Designing a nanobody against a DUF1819 domain protein

The target is a DUF1819 domain-containing protein from Longimonas, and the sequence here may be just one domain of it. All structures and binding effects below are computed predictions, not measurements.

Target sequence: MPYRTTFAAGTLLHDEVRCVLRAAGSDGSLDDVSPEVLDINSAAGRERRFLEVKRRLQNVEQRIWADLLTLSPAEQRVVLYYVCMKTYALVRDIHMNAVLPAWRSIAQSLGAVDIQRVLDTQADNHPEIDDWSPETHDKIQQVVRRMLSDVGLLQGGQLQRIRLPYAFWARFARVGDVWFLEAMLLNKEERAAAINAARMSGNASVG

The binder is a nanobody of 113 residues, numbered sequentially along its chain.

Starting design: DVQLQASGGGSVQAGGSLRLSCVASQNLDYLYSMGWYRQVPGSQRERVALIIEDLIDYAGSVEGRFTISRDNAKNSIYLQMNNLKPEDSAVYYCRAQRYDQYWGQGTQVTVSS

Predicted structure:
């Protein structure tokens, strides 16, 4: 599957998602929400943001984000980053092939060159990367680093942990996405604690 | 794409044992959650056993009787089923999940009184 780059039009879209979810019904349905809930002056910009918000949310199991407004702002940003990684394989692959190795290094730093190196390596299986303009490459580097900064993983070029309760991290284990716990720099013991907090009471983990 | 091949099902008397096997077409790293599920006709698939890293979880109805294990060198997971009961009769499916879910084709287990 070719990489999609439409995430580059925005970052986490935190404020936009909050506006959309405040207008959603108690069941979390987005069907009756209109673009007018967004506080964006340009009609075209408002519509583009609304469509992107819907695309991201509808690509992920509703139980991940239906209760977003009850979470802390830091927790909300982590959910939205998860949504971006689930929606855009390029964001996920950059994270897993640049952020994780950088975290495991002594420097624990991440810059634009680290992201470009992943783009260069991924081009072997994703030849569309070589067709993108240099401006597209720069935009991808900027937006991904902004997402990492917004979620709290990157500050001043240095990677850092996000301290949140294991009950929150359990959310991702319940849907079977242990990879995301490692992606968020939880160590083995922390991942085990989140998985234990998620233990199911006899229901299948499908859906 | 990961392909899973399940085997080891069959017919057995109540109190008997079976061992299910599931072989993956490629290496499954530690980020995969792996498990066994079962389904009777007209019902939803239910989780029987799960391995996530070193953590193992069982459905209450099988705890103490079933043992899940994996052999990373053989790209395989197993389900040892002891003290089988008629209510354990089902099609058993293995699953591997990382970013996506991959399912085996299923293997029938039939436990007769």
């Amino acid at each position: 599957m070719p990489y999609r780059t439409t995430f580059a039009a925005g970052t986490l879209l935190h404020d936009e998602v909050r506006c959309v979810l405040r207008a959603a019904g108690s069941d979390g349905s987005l069907d009756d929400v209109s673009p007018e809930v967004l506080d964006i002056n340009s009609a075209a910009g408002r519509e583009r943001r609304f469509l992107e918000v819907k695309r991201r949310l509808q690509n992920v199991e509703q139980r991940i984000w239906a209760d977003l407004l009850t979470l802390s702002p830091a927790e909300q940003r982590v959910v939205l980053y998860y949504v971006c990684m689930k929606t855009y394989a390029l964001v996920r692959d950059i994270h897993m092939n640049a952020v994780l190795p950088a975290w495991r290094s002594i420097a624990q730093s991440l810059g634009a060159v680290d992201i470009q190196r992943v783009l260069d390596t991924q081009a072997d299986n994703h030849p569309e990367i070589d067709d993108w303009s240099p401006e597209t490459h720069d935009k991808i580097q900027q937006v991904v680093r902004r997402m990492l900064s917004d979620v709290g993983l990157l500050q001043g070029g240095q990677l850092q942990r996000i301290r949140l309760p294991y009950a929150f991290w359990a959310r991702f284990a319940r849907v079977g996405d242990v990879w995301f716990l490692e992606a968020m720099l939880l160590n083995k013991e922390e991942r085990a604690a989140a998985i234990n907090a998620a233990r199911m009471s006899g229901n299948a983990s499908v859906g | 794409d990961v392909q899973l091949q399940a085997s080891g099902g069959g017919s057995v008397q109540a109190g008997g044992s079976l061992r299910l096997s599931c072989v993956a077409s490629q290496n499954l790293d530690y980020l995969y959650s792996m498990g066994w599920y079962r389904q009777v006709p007209g019902s939803q698939r239910e989780r029987v056993a799960l391995i996530i890293e070193d953590l193992i979880d069982y459905a209450g109805s099988v705890e103490g009787r079933f043992t899940i294990s994996r052999d990373n060198a053989k790209n395989s997971i197993y389900l040892q089923m002891n003290n089988l009961k008629p209510e354990d009769s089902a099609v058993y499916y293995c699953r591997a999940q990382r970013y996506d879910q991959y399912w085996g084709q299923g293997t029938q287990v039939t436990v007769s009184s």

The site is mostly helical. The target offers hydrophobic side chains (M96, V178, W179, I195), basic ones (R92, K188, R191, R199) and acidic E182, with loops at G176–D177 and S205–G207.

The starting binder meets target E182 with CDR1, runs CDR2 along the stretch from K188 to R199, and sets CDR3 against D177 and W179. Each design is compared with the parent, the best design so far. Mutations always refer to the binder.

Introduce D57N/R98S and what you get is a large predicted decline in binding. In the parent, D57 in CDR2 forms a salt bridge with target R199, and R98 in CDR3 rests on target W179, hydrogen bonding to it through the backbone. The variant cannot be placed reliably, and neither mutation can be blamed alone.

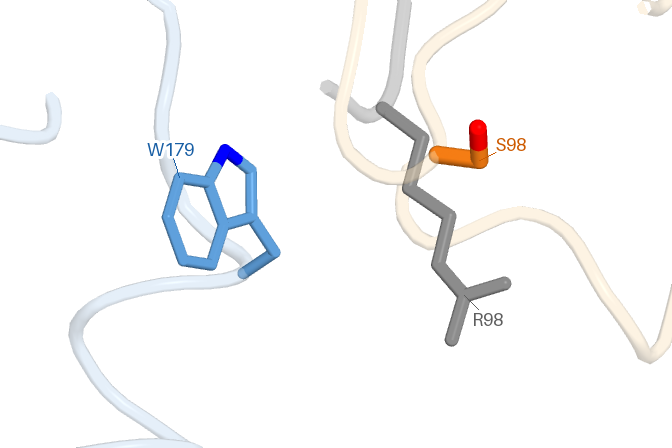
R98S beside target W179, with the old side chain gray, the new one orange and the target blue. These views use one predicted model apiece and draw its polar contacts as dashes; some don't hold up in repeat predictions, and the text doesn't count them.

For predicted binding, D54Y is strongly detrimental. D54 in CDR2 pairs with target K188. Tyrosine lies against K188 and A192 and hydrogen bonds to R191 and the K188 backbone, but these extra contacts apparently cannot replace the salt bridge.

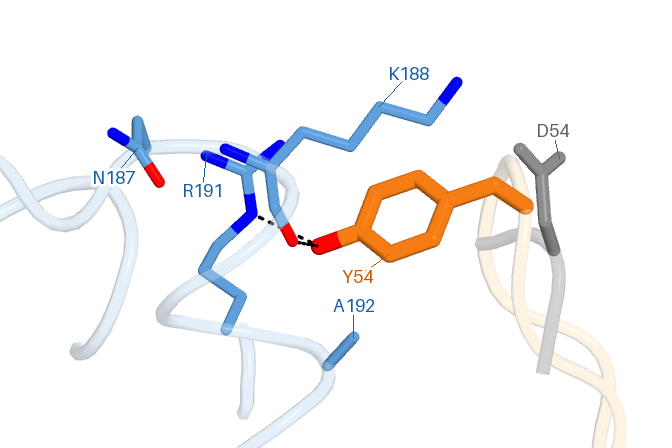
D54Y with target N187, K188, R191 and A192.

Our model estimates that Y99D greatly diminishes binding. Y99 in CDR3 lies against target R92 and W179, and its backbone bonds to K86. The variant has no dependable pose, perhaps because a short, charged side chain cannot cover the surface that the ring does.

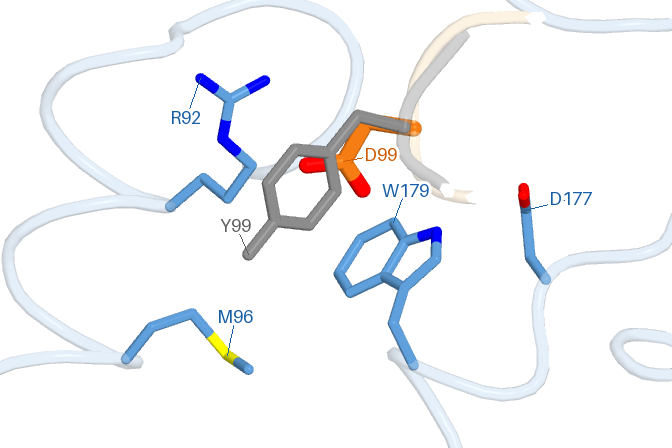
Y99D laid onto the parent's pose, with target R92, M96, D177 and W179.

When I52K/Q101R is introduced into the parent, predicted binding falls sharply. I52 in CDR2 sits against target V178 and I195, while Q101 in CDR3 has no consistent contact. No reliable pose emerges. A charge on that hydrophobic patch is the likelier culprit, though the mutations are not separated.

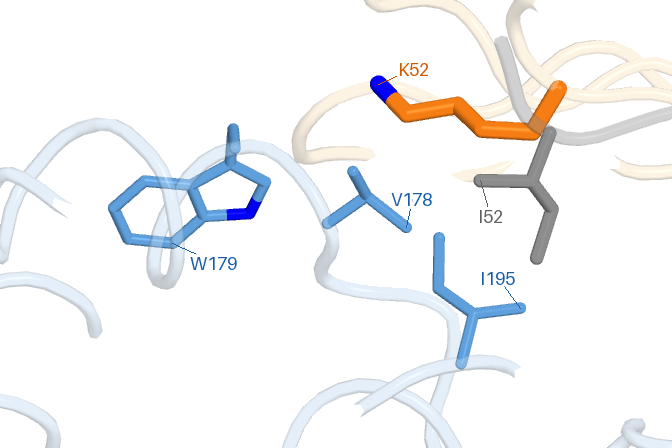
I52K laid onto the parent's pose, with target V178, W179 and I195.

What Y30R does to predicted binding is reduce it. Y30 in CDR1 hydrogen bonds to target R104 and E182. Arginine gains a salt bridge with E182 but comes close to R104 and R191, whose repulsion probably outweighs it.

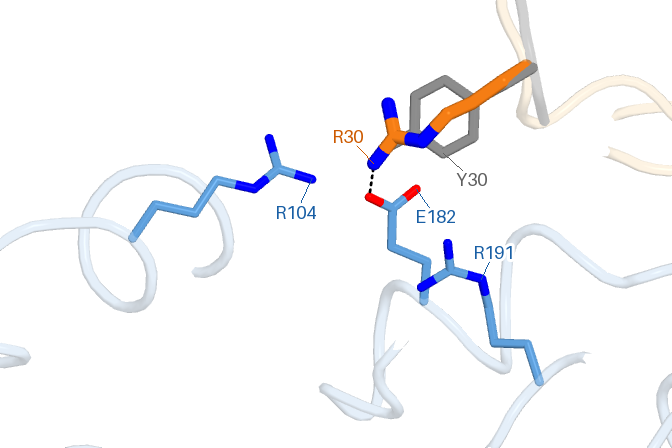
Y30R with target R104, E182 and R191.

Introduce L55I and the prediction is an improvement in binding. L55 in CDR2 touches target A192, I195 and N196. Isoleucine keeps the first two and trades N196 for R199, while binder Y37 picks up target V206. Branching nearer the backbone may fit this helix face better. This design becomes the parent.

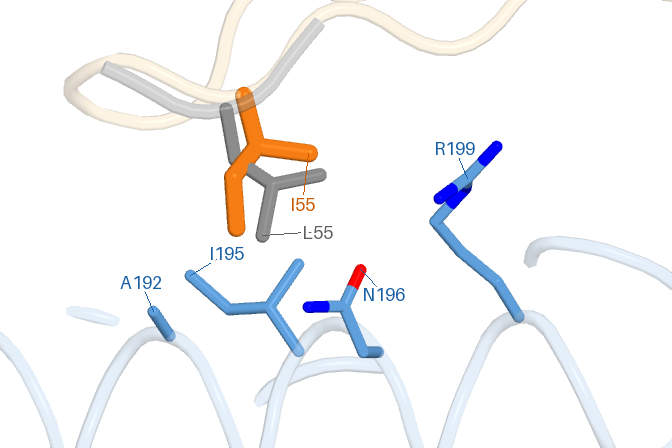
L55I with target A192, I195, N196 and R199.

For predicted binding, Y99E is detrimental. Glutamate retains tyrosine's contacts with target R92 and W179 and the backbone bond to K86, though binder Y37 loses target V206. The contacts explain little, but as with aspartate, an acid seems a poor substitute for the ring.

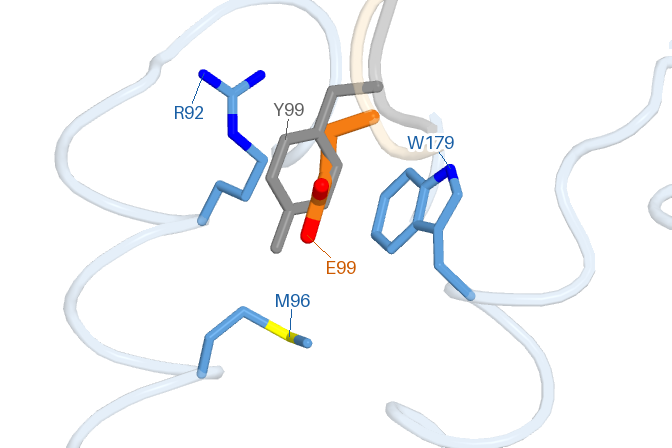
Y99E with target R92, M96 and W179.

Our model estimates that I56K leaves binding about the same. Either side chain at this CDR2 position only grazes target R199, which likely explains the tolerance. Binder E53 loses its contact with target V178 at no evident cost, and the parent stays.

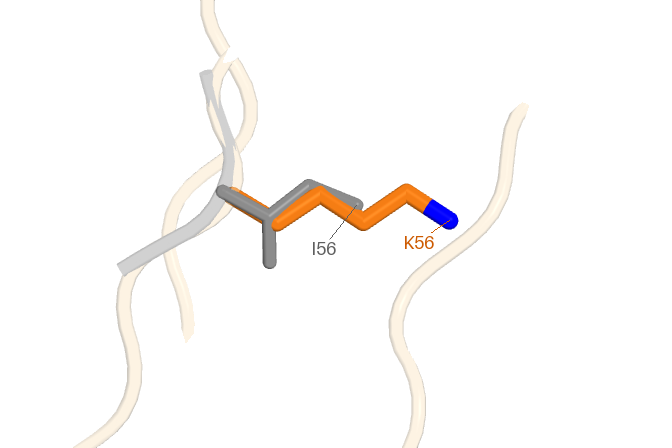
I56K, with no target residue near enough to draw.

When Y30I/Q97K is introduced, predicted binding declines steeply. Isoleucine gives up Y30's hold on target E182. In CDR3, Q97 hydrogen bonds to target D177 and the backbone of V175 and G176. Lysine forms a salt bridge with D177 but approaches the positive K86. Binder R95 gains a bond to the target G207 backbone, while contacts with V178 and V206 are lost. This design alone cannot apportion the damage.

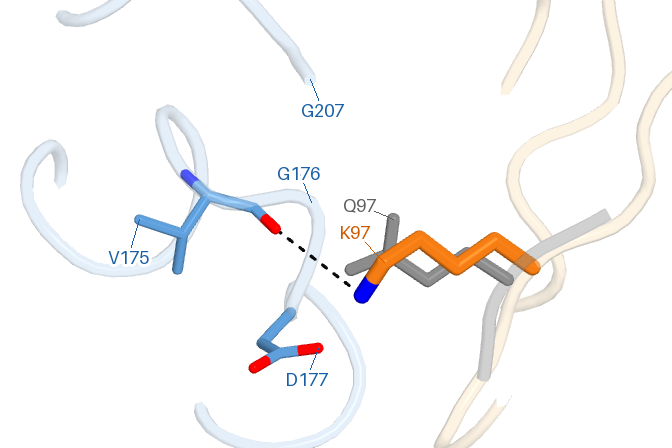
Q97K with target V175, G176, D177 and G207.

What L31N does to predicted binding is reduce it greatly. L31 in CDR1 rests on target W179 and E182, whereas asparagine only brushes E182. Binder Y30, E53 and Y99 each lose a contact too, suggesting that the leucine's hydrophobic packing steadies the wider interface in this parent.

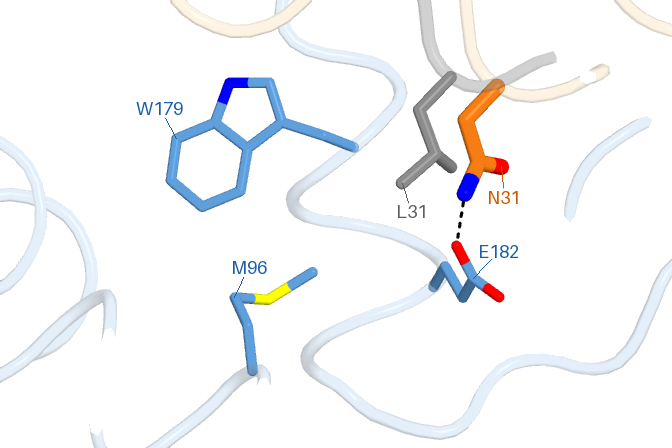
L31N with target M96, W179 and E182.

Introduce S33I/Q97K and what you get is better predicted binding. S33 in CDR1 hydrogen bonds to the target G176 backbone, whereas isoleucine nestles against G176 and V178. K97 again pairs with target D177 near K86, R95 again reaches G207, and binder I52 exchanges target V178 for V206. Since Q97K appears in both a gain and a loss, its partner probably matters: I33 adds hydrophobic contact, while I30 removed an interaction. Both mutations carry forward.

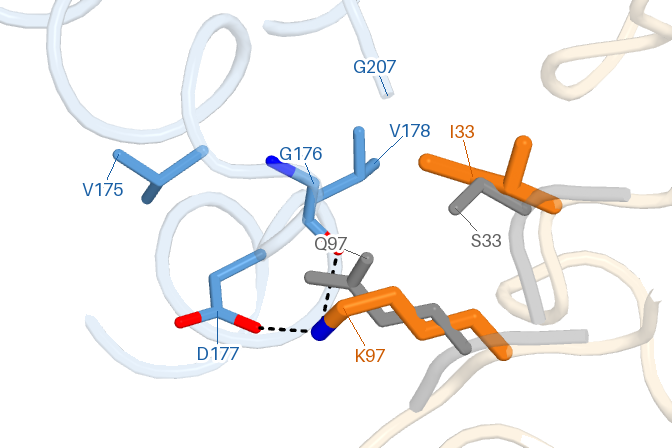
S33I/Q97K with target V175, G176, D177, V178 and G207.

For predicted binding, Y30F/M34I is beneficial. Phenylalanine lacks the hydroxyl that bonds to target E182, and neither new CDR1 residue makes steady contact with the target. Instead, binder Y32 now lies against target V178, W179 and E182 and supplies the hydrogen bond to E182. L31 lets go of E182, R98 loses its backbone bond to W179, and K97 is no longer close to K86. The gain seems to come from a rearranged loop, which cannot be credited to either mutation alone. This design becomes the parent.

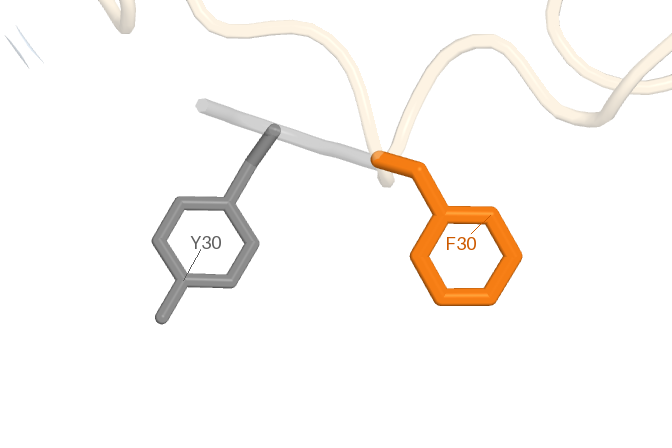
Y30F with the previous binder laid onto the new pose and no target residue near enough to draw.

Our model estimates that Y32S/I52L diminishes binding. Serine keeps only the contact with target V178, giving up W179 and E182, while leucine touches I195 and V206 just as isoleucine does. Binder Y99 also loses target M96. The missing Y32 ring is the more plausible cause.

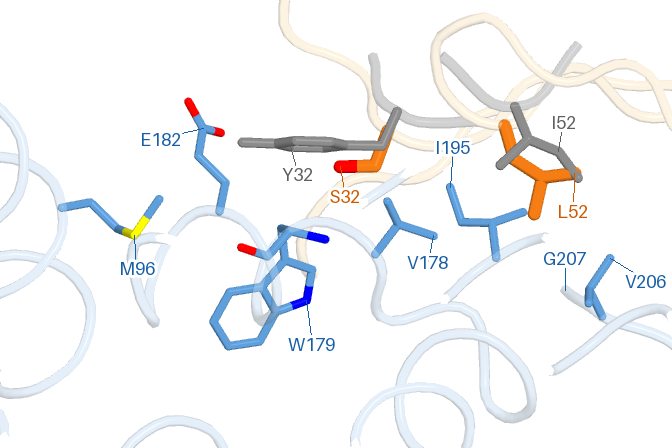
Y32S/I52L with target M96, V178, W179, E182, I195, V206 and G207.

When K97H is introduced, predicted binding holds steady. Histidine replaces the salt bridge to target D177 with hydrogen bonds to D177 and the G176 backbone. A full positive charge thus appears optional here. The parent keeps its lysine.

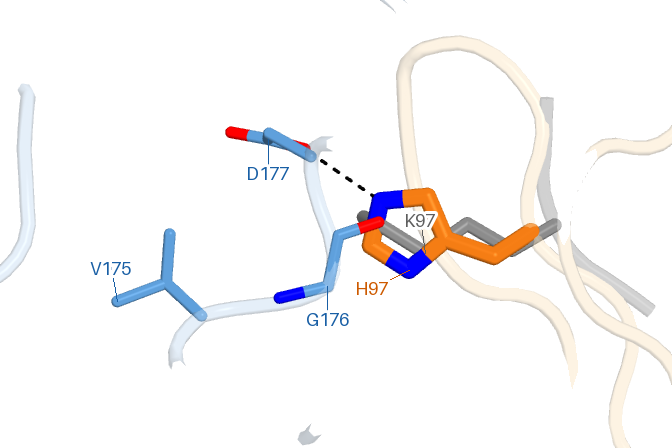
K97H with target V175, G176 and D177.

What D57K does to predicted binding is reduce it severely. The charge reversal breaks the salt bridge with target R199, and lysine bonds to the backbone of I195 and A198 instead. The binder shifts and its Y32 loses V178, W179 and E182, so this one charge pair may help hold the whole pose.

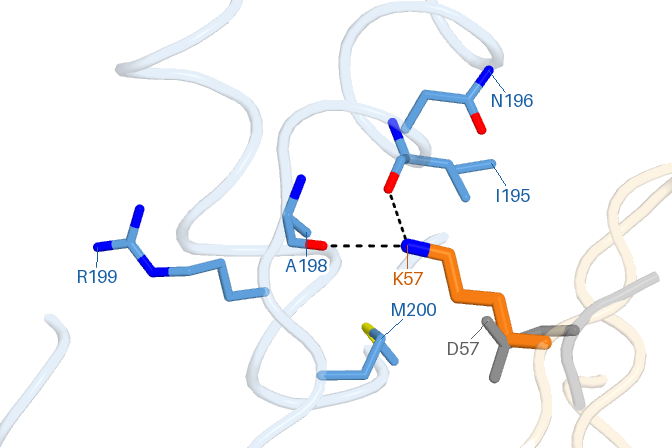
D57K with target I195, N196, A198, R199 and M200.

Introduce I56L/R98K and what you get is no real shift in predicted binding. Before and after, position 56 only skims target R199 and position 98 only skims W179. Conservative changes at the rim seem to matter little, and the parent is retained.

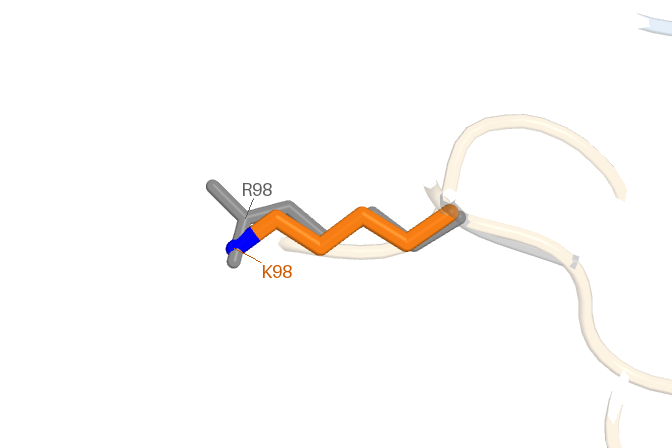
R98K, with no target residue near enough to draw.

For predicted binding, D57E/R98N is detrimental. Glutamate keeps the salt bridge with target R199 but loses aspartate's packing against it, and N98, like arginine, makes only glancing contact. The acid's length may matter as well as its charge, although R98N could contribute.

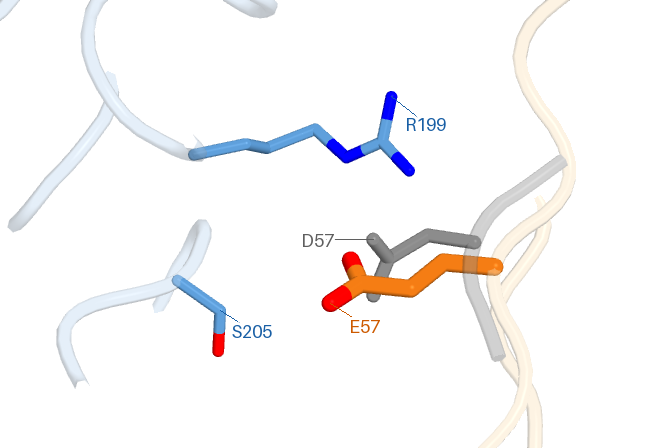
D57E with target R199 and S205.

Our model estimates that L50F/D54F greatly diminishes binding. In CDR2, F50 makes fuller contact with target V206 than leucine does. F54 still touches target K188 but cannot form the salt bridge, and binder Y32 loses its three target partners. The echo of D54Y points to position 54, without clearing L50F.

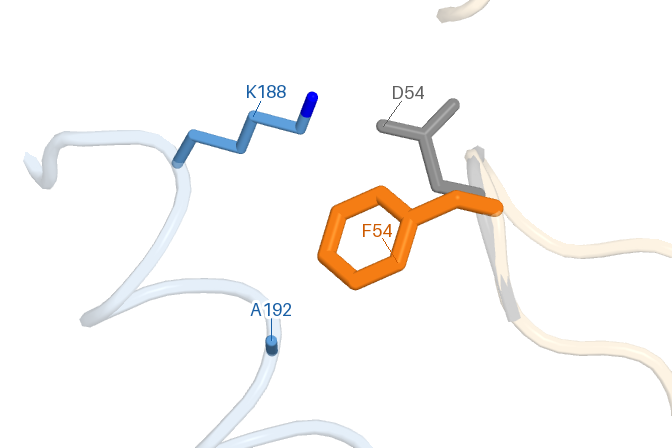
D54F with target K188 and A192.

The best design overall carries Y30F/S33I/M34I/L55I/Q97K. It is predicted to bind far better than the starting design, with a confidently modelled interface.

Final design: DVQLQASGGGSVQAGGSLRLSCVASQNLDFLYIIGWYRQVPGSQRERVALIIEDIIDYAGSVEGRFTISRDNAKNSIYLQMNNLKPEDSAVYYCRAKRYDQYWGQGTQVTVSS

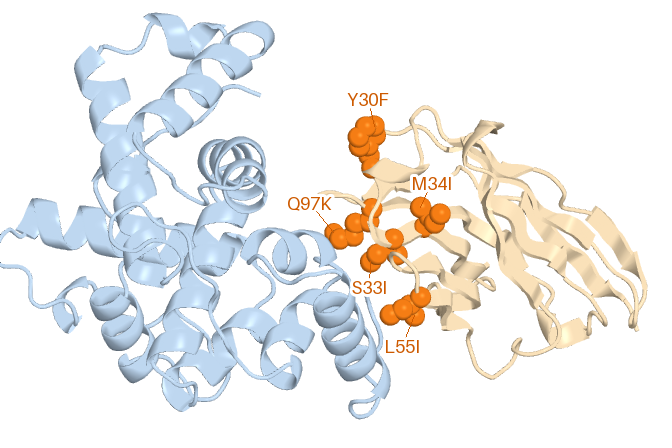
The final complex, with the target pale blue, the binder pale orange and side chains that differ from the start as orange spheres.

What does this target want? The predictions favor acids in CDR2 facing its basic helix: binder D54 for K188, D57 for R199 and E53 for R191, though E53 is never varied. They favor branched hydrophobic side chains at binder positions 33, 52 and 55, covering target V178, I195, V206 and A192. They also favor aromatic rings around target W179, with binder Y32 bonding to E182 and Y99 reaching R92 and M96. At binder position 97, lysine or histidine serves target D177 about equally, and position 56 is forgiving.

The changes to avoid, by these predictions, are removing the charge at binder position 54 or 57, putting an acid at 99, placing arginine at 30 among the target's own arginines, and swapping L31 or Y32 for a small polar residue. Extra contacts count for little when they cost one of these anchors.